Reshaping a nanobody against a HAD-IIIA family hydrolase

A protein surface crowded with charges poses a chemical problem: its side chains are already well served by water, and a binder must replace whatever interactions it displaces. The site on this HAD-IIIA family hydrolase from a Bacteroidota bacterium was such a surface, largely helical, with lysines and acidic residues around a few hydrophobic ones. All structures and binding changes described here were computed from predicted interfaces, not measured.

Target sequence: MFQFGDKIKAILFDIDGVLTDGSITLDAQGEEVKSFHVRDGQLIRFMQEKGIVFGTISGRKSTAAETRMKALKIDFVRLGQEDKLDAYVQFKKEFKLKDENIVYLGDDVIDIPIFKEVGLAIAPADASPFVLPHVKHQTRKPGGRGVLREVIDALILERGWNIWGEDRPGIGFKR

Starting nanobody sequence: DVQLQASGGGSVQAGGSLRLSCVASQNIDDFYSMGWYRQVPGSQRERVALIGSRATAYAGSVEGRFTISRDNAKNSIYLQMNNLKPEDSAVYYCRADSDDIYWGQGTQVTVSS

Here is the predicted structure of the unmutated complex.
Amino acid sequence: MFQFGDKIKAILFDIDGVLTDGSITLDAQGEEVKSFHVRDGQLIRFMQEKGIVFGTISGRKSTAAETRMKALKIDFVRLGQEDKLDAYVQFKKEFKLKDENIVYLGDDVIDIPIFKEVGLAIAPADASPFVLPHVKHQTRKPGGRGVLREVIDALILERGWNIWGEDRPGIGFKR
Amino acid sequence: DVQLQASGGGSVQAGGSLRLSCVASQNIDDFYSMGWYRQVPGSQRERVALIGSRATAYAGSVEGRFTISRDNAKNSIYLQMNNLKPEDSAVYYCRADSDDIYWGQGTQVTVSS
Repeated sequence: MFQFGDKIKAILFDIDGVLTDGSITLDAQGEEVKSFHVRDGQLIRFMQEKGIVFGTISGRKSTAAETRMKALKIDFVRLGQEDKLDAYVQFKKEFKLKDENIVYLGDDVIDIPIFKEVGLAIAPADASPFVLPHVKHQTRKPGGRGVLREVIDALILERGWNIWGEDRPGIGFKR
Repeated sequence: DVQLQASGGGSVQAGGSLRLSCVASQNIDDFYSMGWYRQVPGSQRERVALIGSRATAYAGSVEGRFTISRDNAKNSIYLQMNNLKPEDSAVYYCRADSDDIYWGQGTQVTVSS
């Protein structure tokens, strides 16, 4: 039970260890291959139409991550960020957000500066033990197994939003 | 409309300490962040330290020696600079990020051997 409250209007997340299981897989050309859970992407557009802003800040850069974020139409994308606090400040400025408006999903020590700032800090079930003192909740899902979707579903339920609405017949799940 | 007043610069021998202060004309909780930058002649301003509401970040060259802090009641941030080195000599500027970026007037720090 995350208890988002009425001030949350943005979800910001890391990629590796949150949307993925943290594995680094390389193809024959040395390019990173990433595996994303289809459920993490399926309700992002619905949430954006409700006014939720989505962003990602990742310490790693890869074509796979860029491609996935573009396909999901994430509002804010910063990859290759060793200083996540600076990117977090830019996110707030671009979308005129306060710390209290933001949920952050992260799994490792690089995420701690953002955990200390946000209104609600959440880690996946398998996050680093050094992260746990800095988060309020953990998801039931481990990284790569639908962590973002677990948070999205919980927010929808708390807000009482109807995903089966009359003007959205057959809500399609995008992979 | 936002004024930032930096002070506390001066001359000191290597190994010494200085404390910079920056007072804002408004509540500093209203900014997205604040920070300290420094500039030597002929170079770009470089970030020394950044402070959010609770978290801090430092340039690698100053980590462990410099500490940024804030006092919301006084609308101020500070930079405690310990174990100063000649390469820390620069004009130091405070900065606040809101919808616009605001800079204070510089305060000179000079560290002699």

Numbering ran sequentially along each chain, not by an antibody scheme. In the starting model, Tyr32 and Ser33 of the binder's first binding loop, CDR1, covered target Val89, Lys92 and Lys93. CDR2 stretched from target Leu85 to Glu117. Two binder residues formed salt bridges: framework Arg47 with target Asp83 and Asp86, and Asp99 in CDR3 with target Lys96. Each step made one substitution in the best design so far, called the baseline, and was judged against it.

In step 1, Asp99Glu probably impaired binding, according to the prediction. Binder Asp99 had paired with target Lys96, but the glutamate variant could not be placed reliably on the target. Glutamate keeps the charge and adds one methylene group, so reach may have mattered as well as charge.

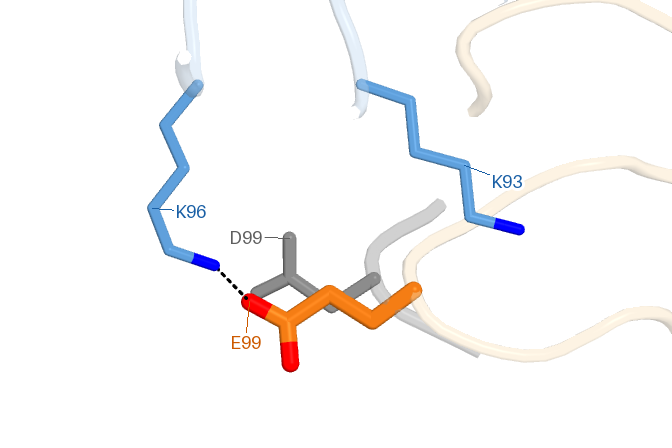
Asp99Glu is shown with the old side chain in gray, the new one in orange, and target Lys93 and Lys96 in blue. These views use one predicted model apiece and draw its polar contacts as dashes; the text follows the consensus of the predictions, so the two can differ.

Step 2 examined binding for Thr56Ala, and the result was a predicted gain over the baseline. This CDR2 residue only grazed target Leu85, both before and after, so the contacts did not explain the gain. Ala56 was carried forward.

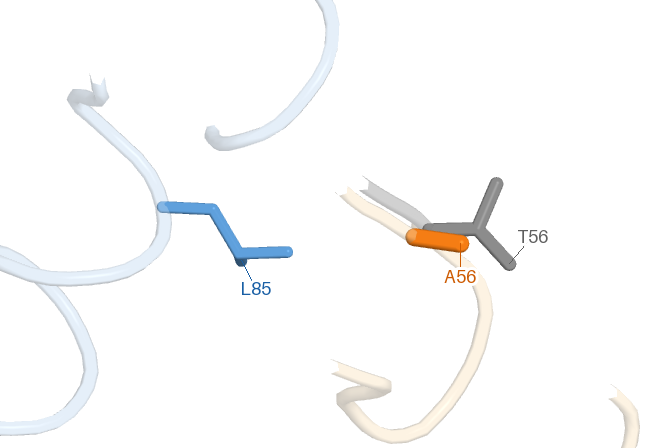
Thr56Ala is shown beside target Leu85.

Ser53Arg, in step 3, was worth a look because it greatly improved modelled binding. In the baseline, this CDR2 serine hydrogen-bonded to target Asp99 and Glu117. Arginine kept a backbone hydrogen bond to Glu117 and formed salt bridges with target Asp99 and Glu100, while binder Arg54 gained packing against target Lys116. A long, positive side chain plausibly suited these adjacent acids because it could engage both. The variant became the baseline.

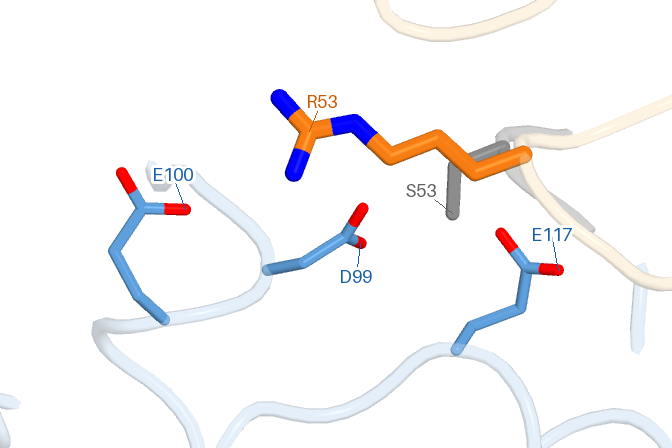
Ser53Arg is shown with target Asp99, Glu100 and Glu117.

For Ala57Pro, in step 4, the affinity prediction was a steep decline from the baseline. Alanine in CDR2 had rested against target Leu85, whereas proline left the complex uncertain. Proline restricts the backbone and removes its amide hydrogen, either of which could have distorted this segment.

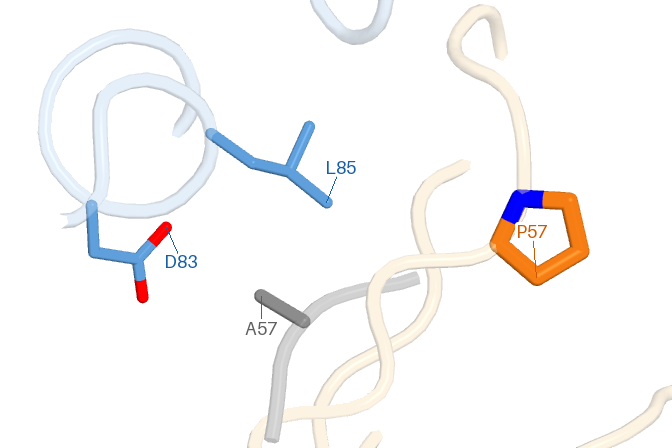
Ala57Pro is overlaid on the earlier design's pose, near target Asp83 and Leu85.

In step 5, it seemed from the model that the Tyr32Asp variant bound far less strongly than the baseline. Tyrosine had lain against target Lys92 and Lys93, with a backbone hydrogen bond to Lys92. Aspartate gave no dependable arrangement. An acid looks attractive beside lysines, but their hydrocarbon stems also offer a packing surface, which the ring probably used.

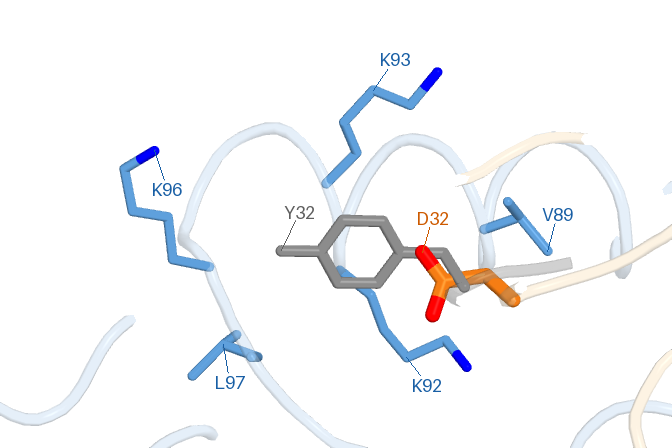
Tyr32Asp is shown with target Lys92, Lys93 and Lys96.

In step 6, Arg54Gly probably weakened binding severely, as computed. This CDR2 arginine had packed against target Lys116 and hydrogen-bonded to its backbone, besides making a backbone hydrogen bond to target Glu117. The glycine variant had no clear placement, perhaps because it both removed the side chain and loosened the loop.

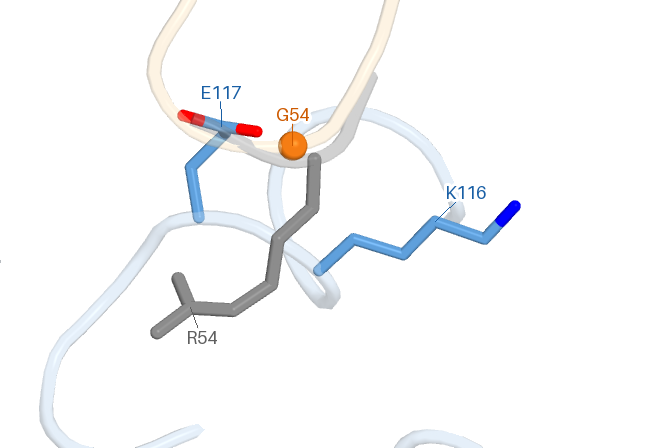
Arg54Gly is overlaid on the earlier design's pose, beside target Lys116 and Glu117.

Step 7 tested Tyr32Arg, and the result was a large predicted loss relative to the baseline. No trustworthy interface emerged to replace the ring's contacts with target Lys92 and Lys93. Arginine may have compounded the loss of the ring by bringing positive charge to a positive patch.

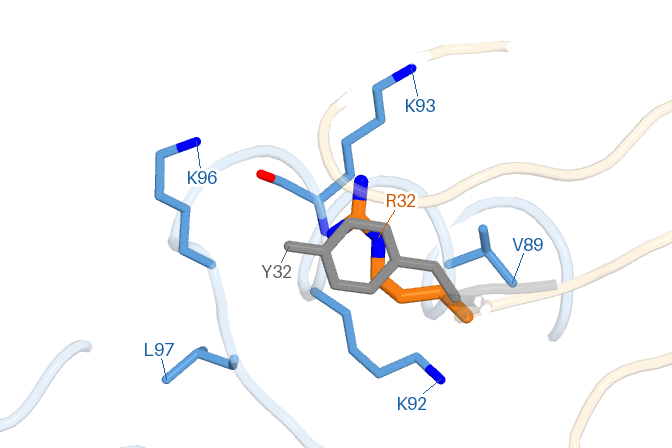
Tyr32Arg is overlaid on the earlier design's pose, near target Lys92, Lys93 and Lys96.

Arg54Tyr, in step 8, deserved attention because it sharply impaired predicted binding. Tyrosine packed against target Lys116 and Glu117 and kept the backbone hydrogen bond to Glu117, but lost the bond to the Lys116 backbone. Binder Arg53 also lost its salt bridge to target Glu100, and binder Ala55 its packing against target Leu85. Accommodating the ring apparently disturbed its neighbors.

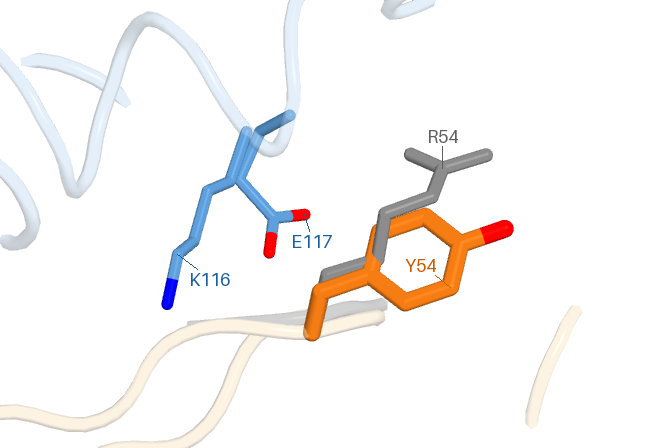
Arg54Tyr is shown with target Lys116 and Glu117.

For Asp97Met, in step 9, computed affinity fell far below the baseline. This CDR3 aspartate had only brushed target Val89, yet the methionine variant could not be positioned with confidence. So faint a contact did not account for the loss.

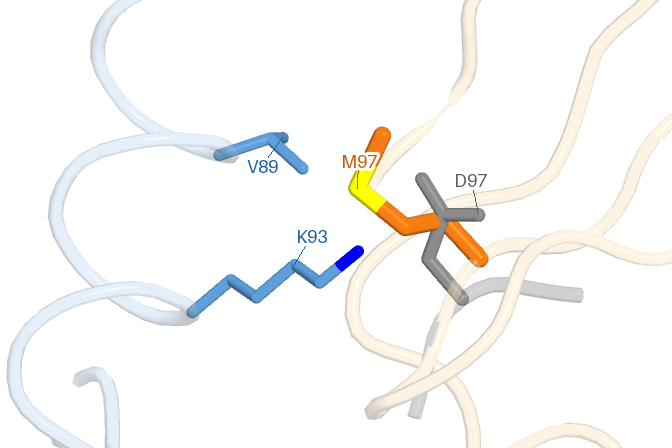
Asp97Met is shown with target Val89 and Lys93.

In step 10, the Tyr32His variant appeared in the prediction to bind much less strongly than the baseline. Where tyrosine had covered target Lys92 and Lys93, histidine yielded no convincing complex. Its smaller, more polar ring was probably a poor replacement against the lysine stems.

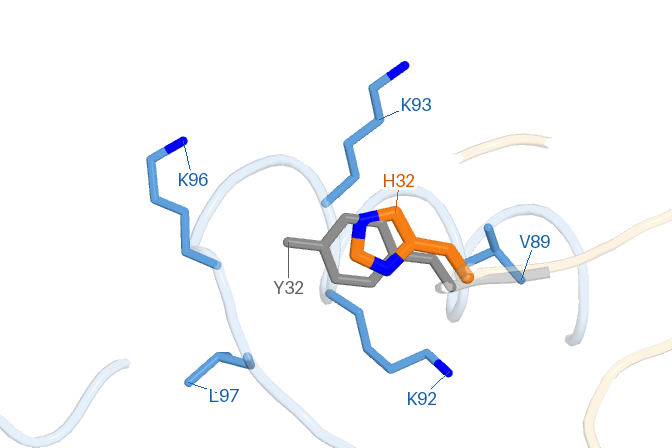
Tyr32His is shown with target Lys92, Lys93 and Lys96.

In step 11, Arg54Trp probably impaired binding greatly, by the model's estimate. Arginine's contacts with target Lys116 and Glu117 gave way to an unresolved interface. Together with glycine and tyrosine, this suggested that the position relied on arginine's combination of flexible reach and hydrogen bonding, which bulk could not supply.

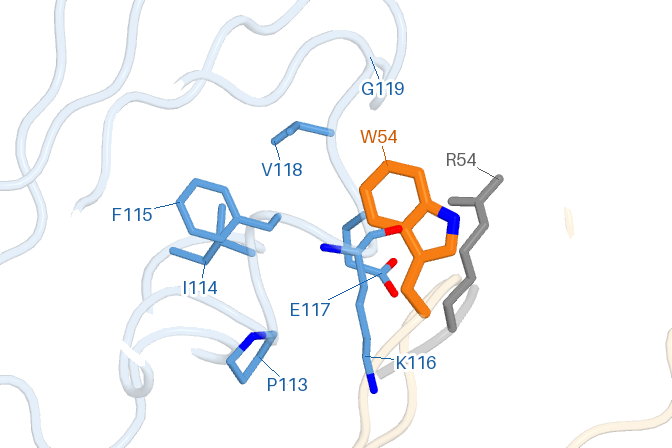
Arg54Trp is overlaid on the earlier design's pose, near target Pro113, Lys116 and Glu117.

Step 12 examined Ala57Lys, and the result was a large loss in predicted binding. Lysine traded alanine's contact with target Leu85 for packing against target Asp83 and salt bridges with Asp83 and Asp86. Meanwhile binder Arg47 lost its bridge to Asp83, and both it and binder Leu50 lost their packing against Asp86. The new charge seemed to compete for acids that already had a partner.

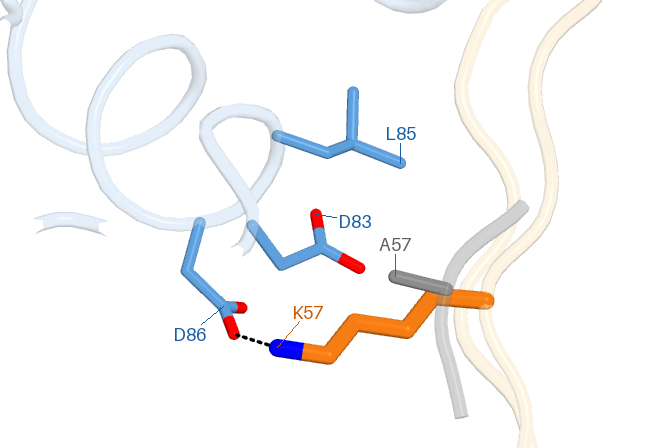
Ala57Lys is shown with target Asp83, Leu85 and Asp86.

Ser33Met, in step 13, merited a look because it reduced modelled binding. Methionine lay against target Val89 as serine had, and binder Asp97 even gained a salt bridge with target Lys93. The contacts left the decline unexplained, although crowding by the larger side chain was possible.

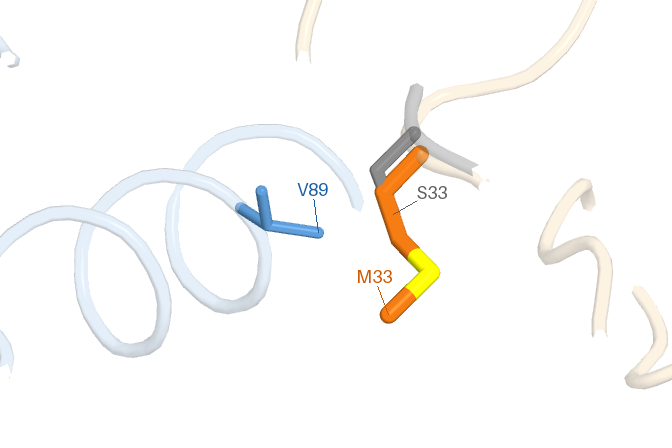
Ser33Met is shown beside target Val89.

For Gly52Asn, in step 14, the affinity forecast was a large drop from the baseline. This CDR2 glycine had made only glancing contact with target Leu85 and Glu117, and asparagine left the binding geometry in doubt. There may have been little room for a side chain, or the loop may have needed backbone angles that favor glycine.

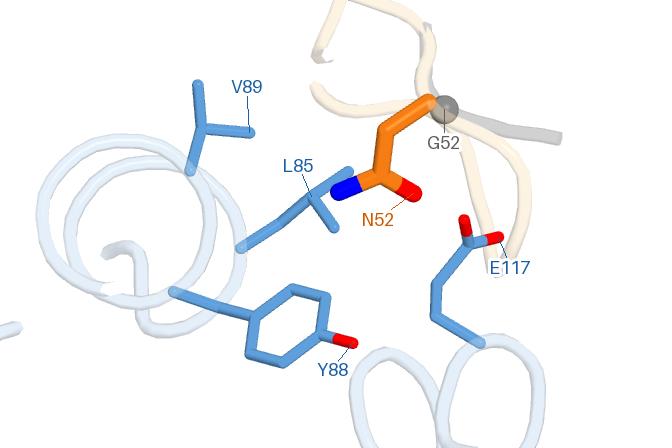
Gly52Asn is overlaid on the earlier design's pose, near target Leu85, Tyr88, Val89 and Glu117.

In step 15, it seemed from the prediction that the Ser33Gly variant bound more strongly than the baseline. Glycine gave up most of serine's contact with target Val89, but binder Asp97 now packed there, and binder Tyr32 extended its packing to target Lys96. Binder Ala55 lost its packing against target Leu85. Less bulk may have let neighboring residues settle closer, consistent with the loss for methionine. Gly33 joined Ala56 and Arg53 in the baseline.

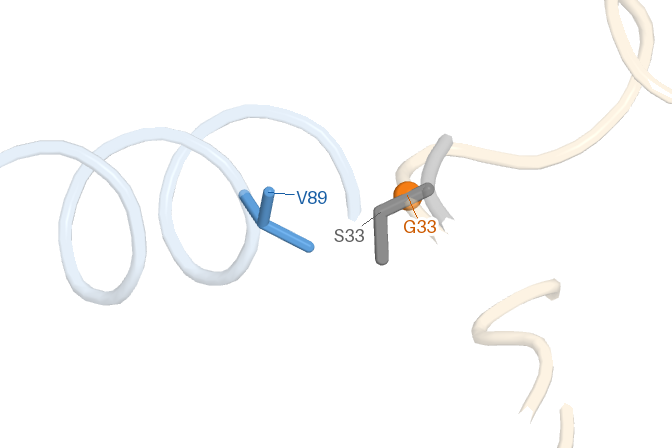
Ser33Gly is shown beside target Val89.

In step 16, Tyr32Leu probably weakened binding greatly, as modelled. Leucine preserved the backbone hydrogen bond to target Lys92 and the packing against Lys92 and Lys93. However, it no longer packed against target Lys96, which also lost its salt bridge with binder Asp99. The tyrosine ring may have helped hold that lysine in place for its partner.

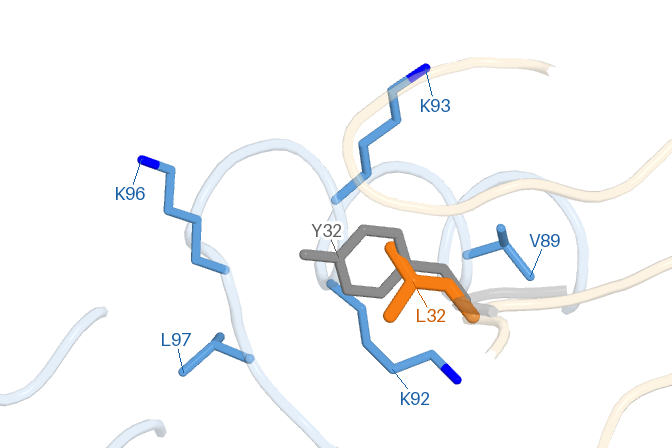
Tyr32Leu is shown with target Lys92, Lys93 and Lys96.

Step 17 examined Asp99Trp, and the result was a large computed loss in binding. The substitution removed the binder's negative partner for target Lys96, and no credible complex was predicted. Read alongside the milder loss with glutamate, this suggested that both charge and compact size mattered.

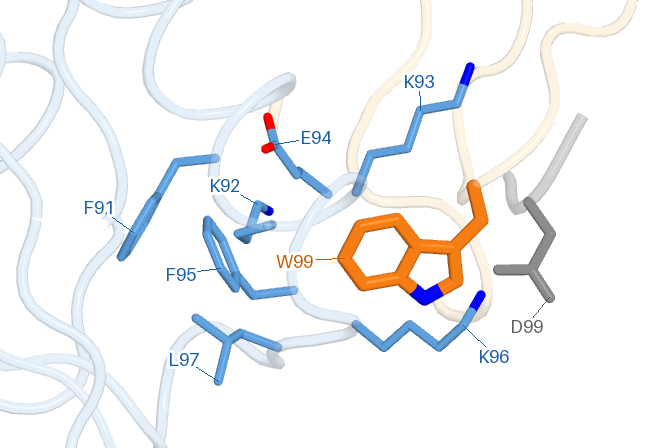
Asp99Trp is overlaid on the earlier design's pose, near target Lys92, Lys93 and Lys96.

The best design overall was Ser33Gly+Ser53Arg+Thr56Ala. Its interface was modelled with confidence, and its predicted binding was far better than that of the starting nanobody.

Final sequence: DVQLQASGGGSVQAGGSLRLSCVASQNIDDFYGMGWYRQVPGSQRERVALIGRRAAAYAGSVEGRFTISRDNAKNSIYLQMNNLKPEDSAVYYCRADSDDIYWGQGTQVTVSS

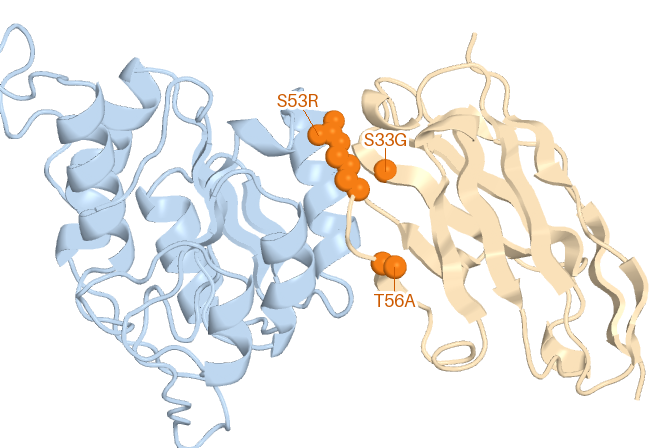
The whole final complex is shown with the target in pale blue, the binder in pale orange, and the side chains that differ from the start as orange spheres.

Taken together, the predictions favored a binder that matched the target's charged patches with side chains of suitable reach: Arg53 for target Asp99 and Glu100, Arg47 for target Asp83 and Asp86, and the short Asp99 for target Lys96. They favored tyrosine at binder position 32, spread across target Lys92, Lys93 and Lys96, and arginine at 54 against target Lys116, with backbone hydrogen bonds tying binder residues 53 to 55 to target Glu117. Binder Leu50 supplied hydrophobic packing against target Leu85 and Val89. Around these contacts, small binder residues fared best among those tried: glycine at 33 and 52, and alanine at 56 and 57.

The predictions argued against replacing binder Tyr32, Arg54, Asp97 or Asp99, adding bulk at 33 or 52, and putting proline or a competing positive charge at 57. A new salt bridge was favored where it added to the existing network, and disfavored where it displaced contacts already made.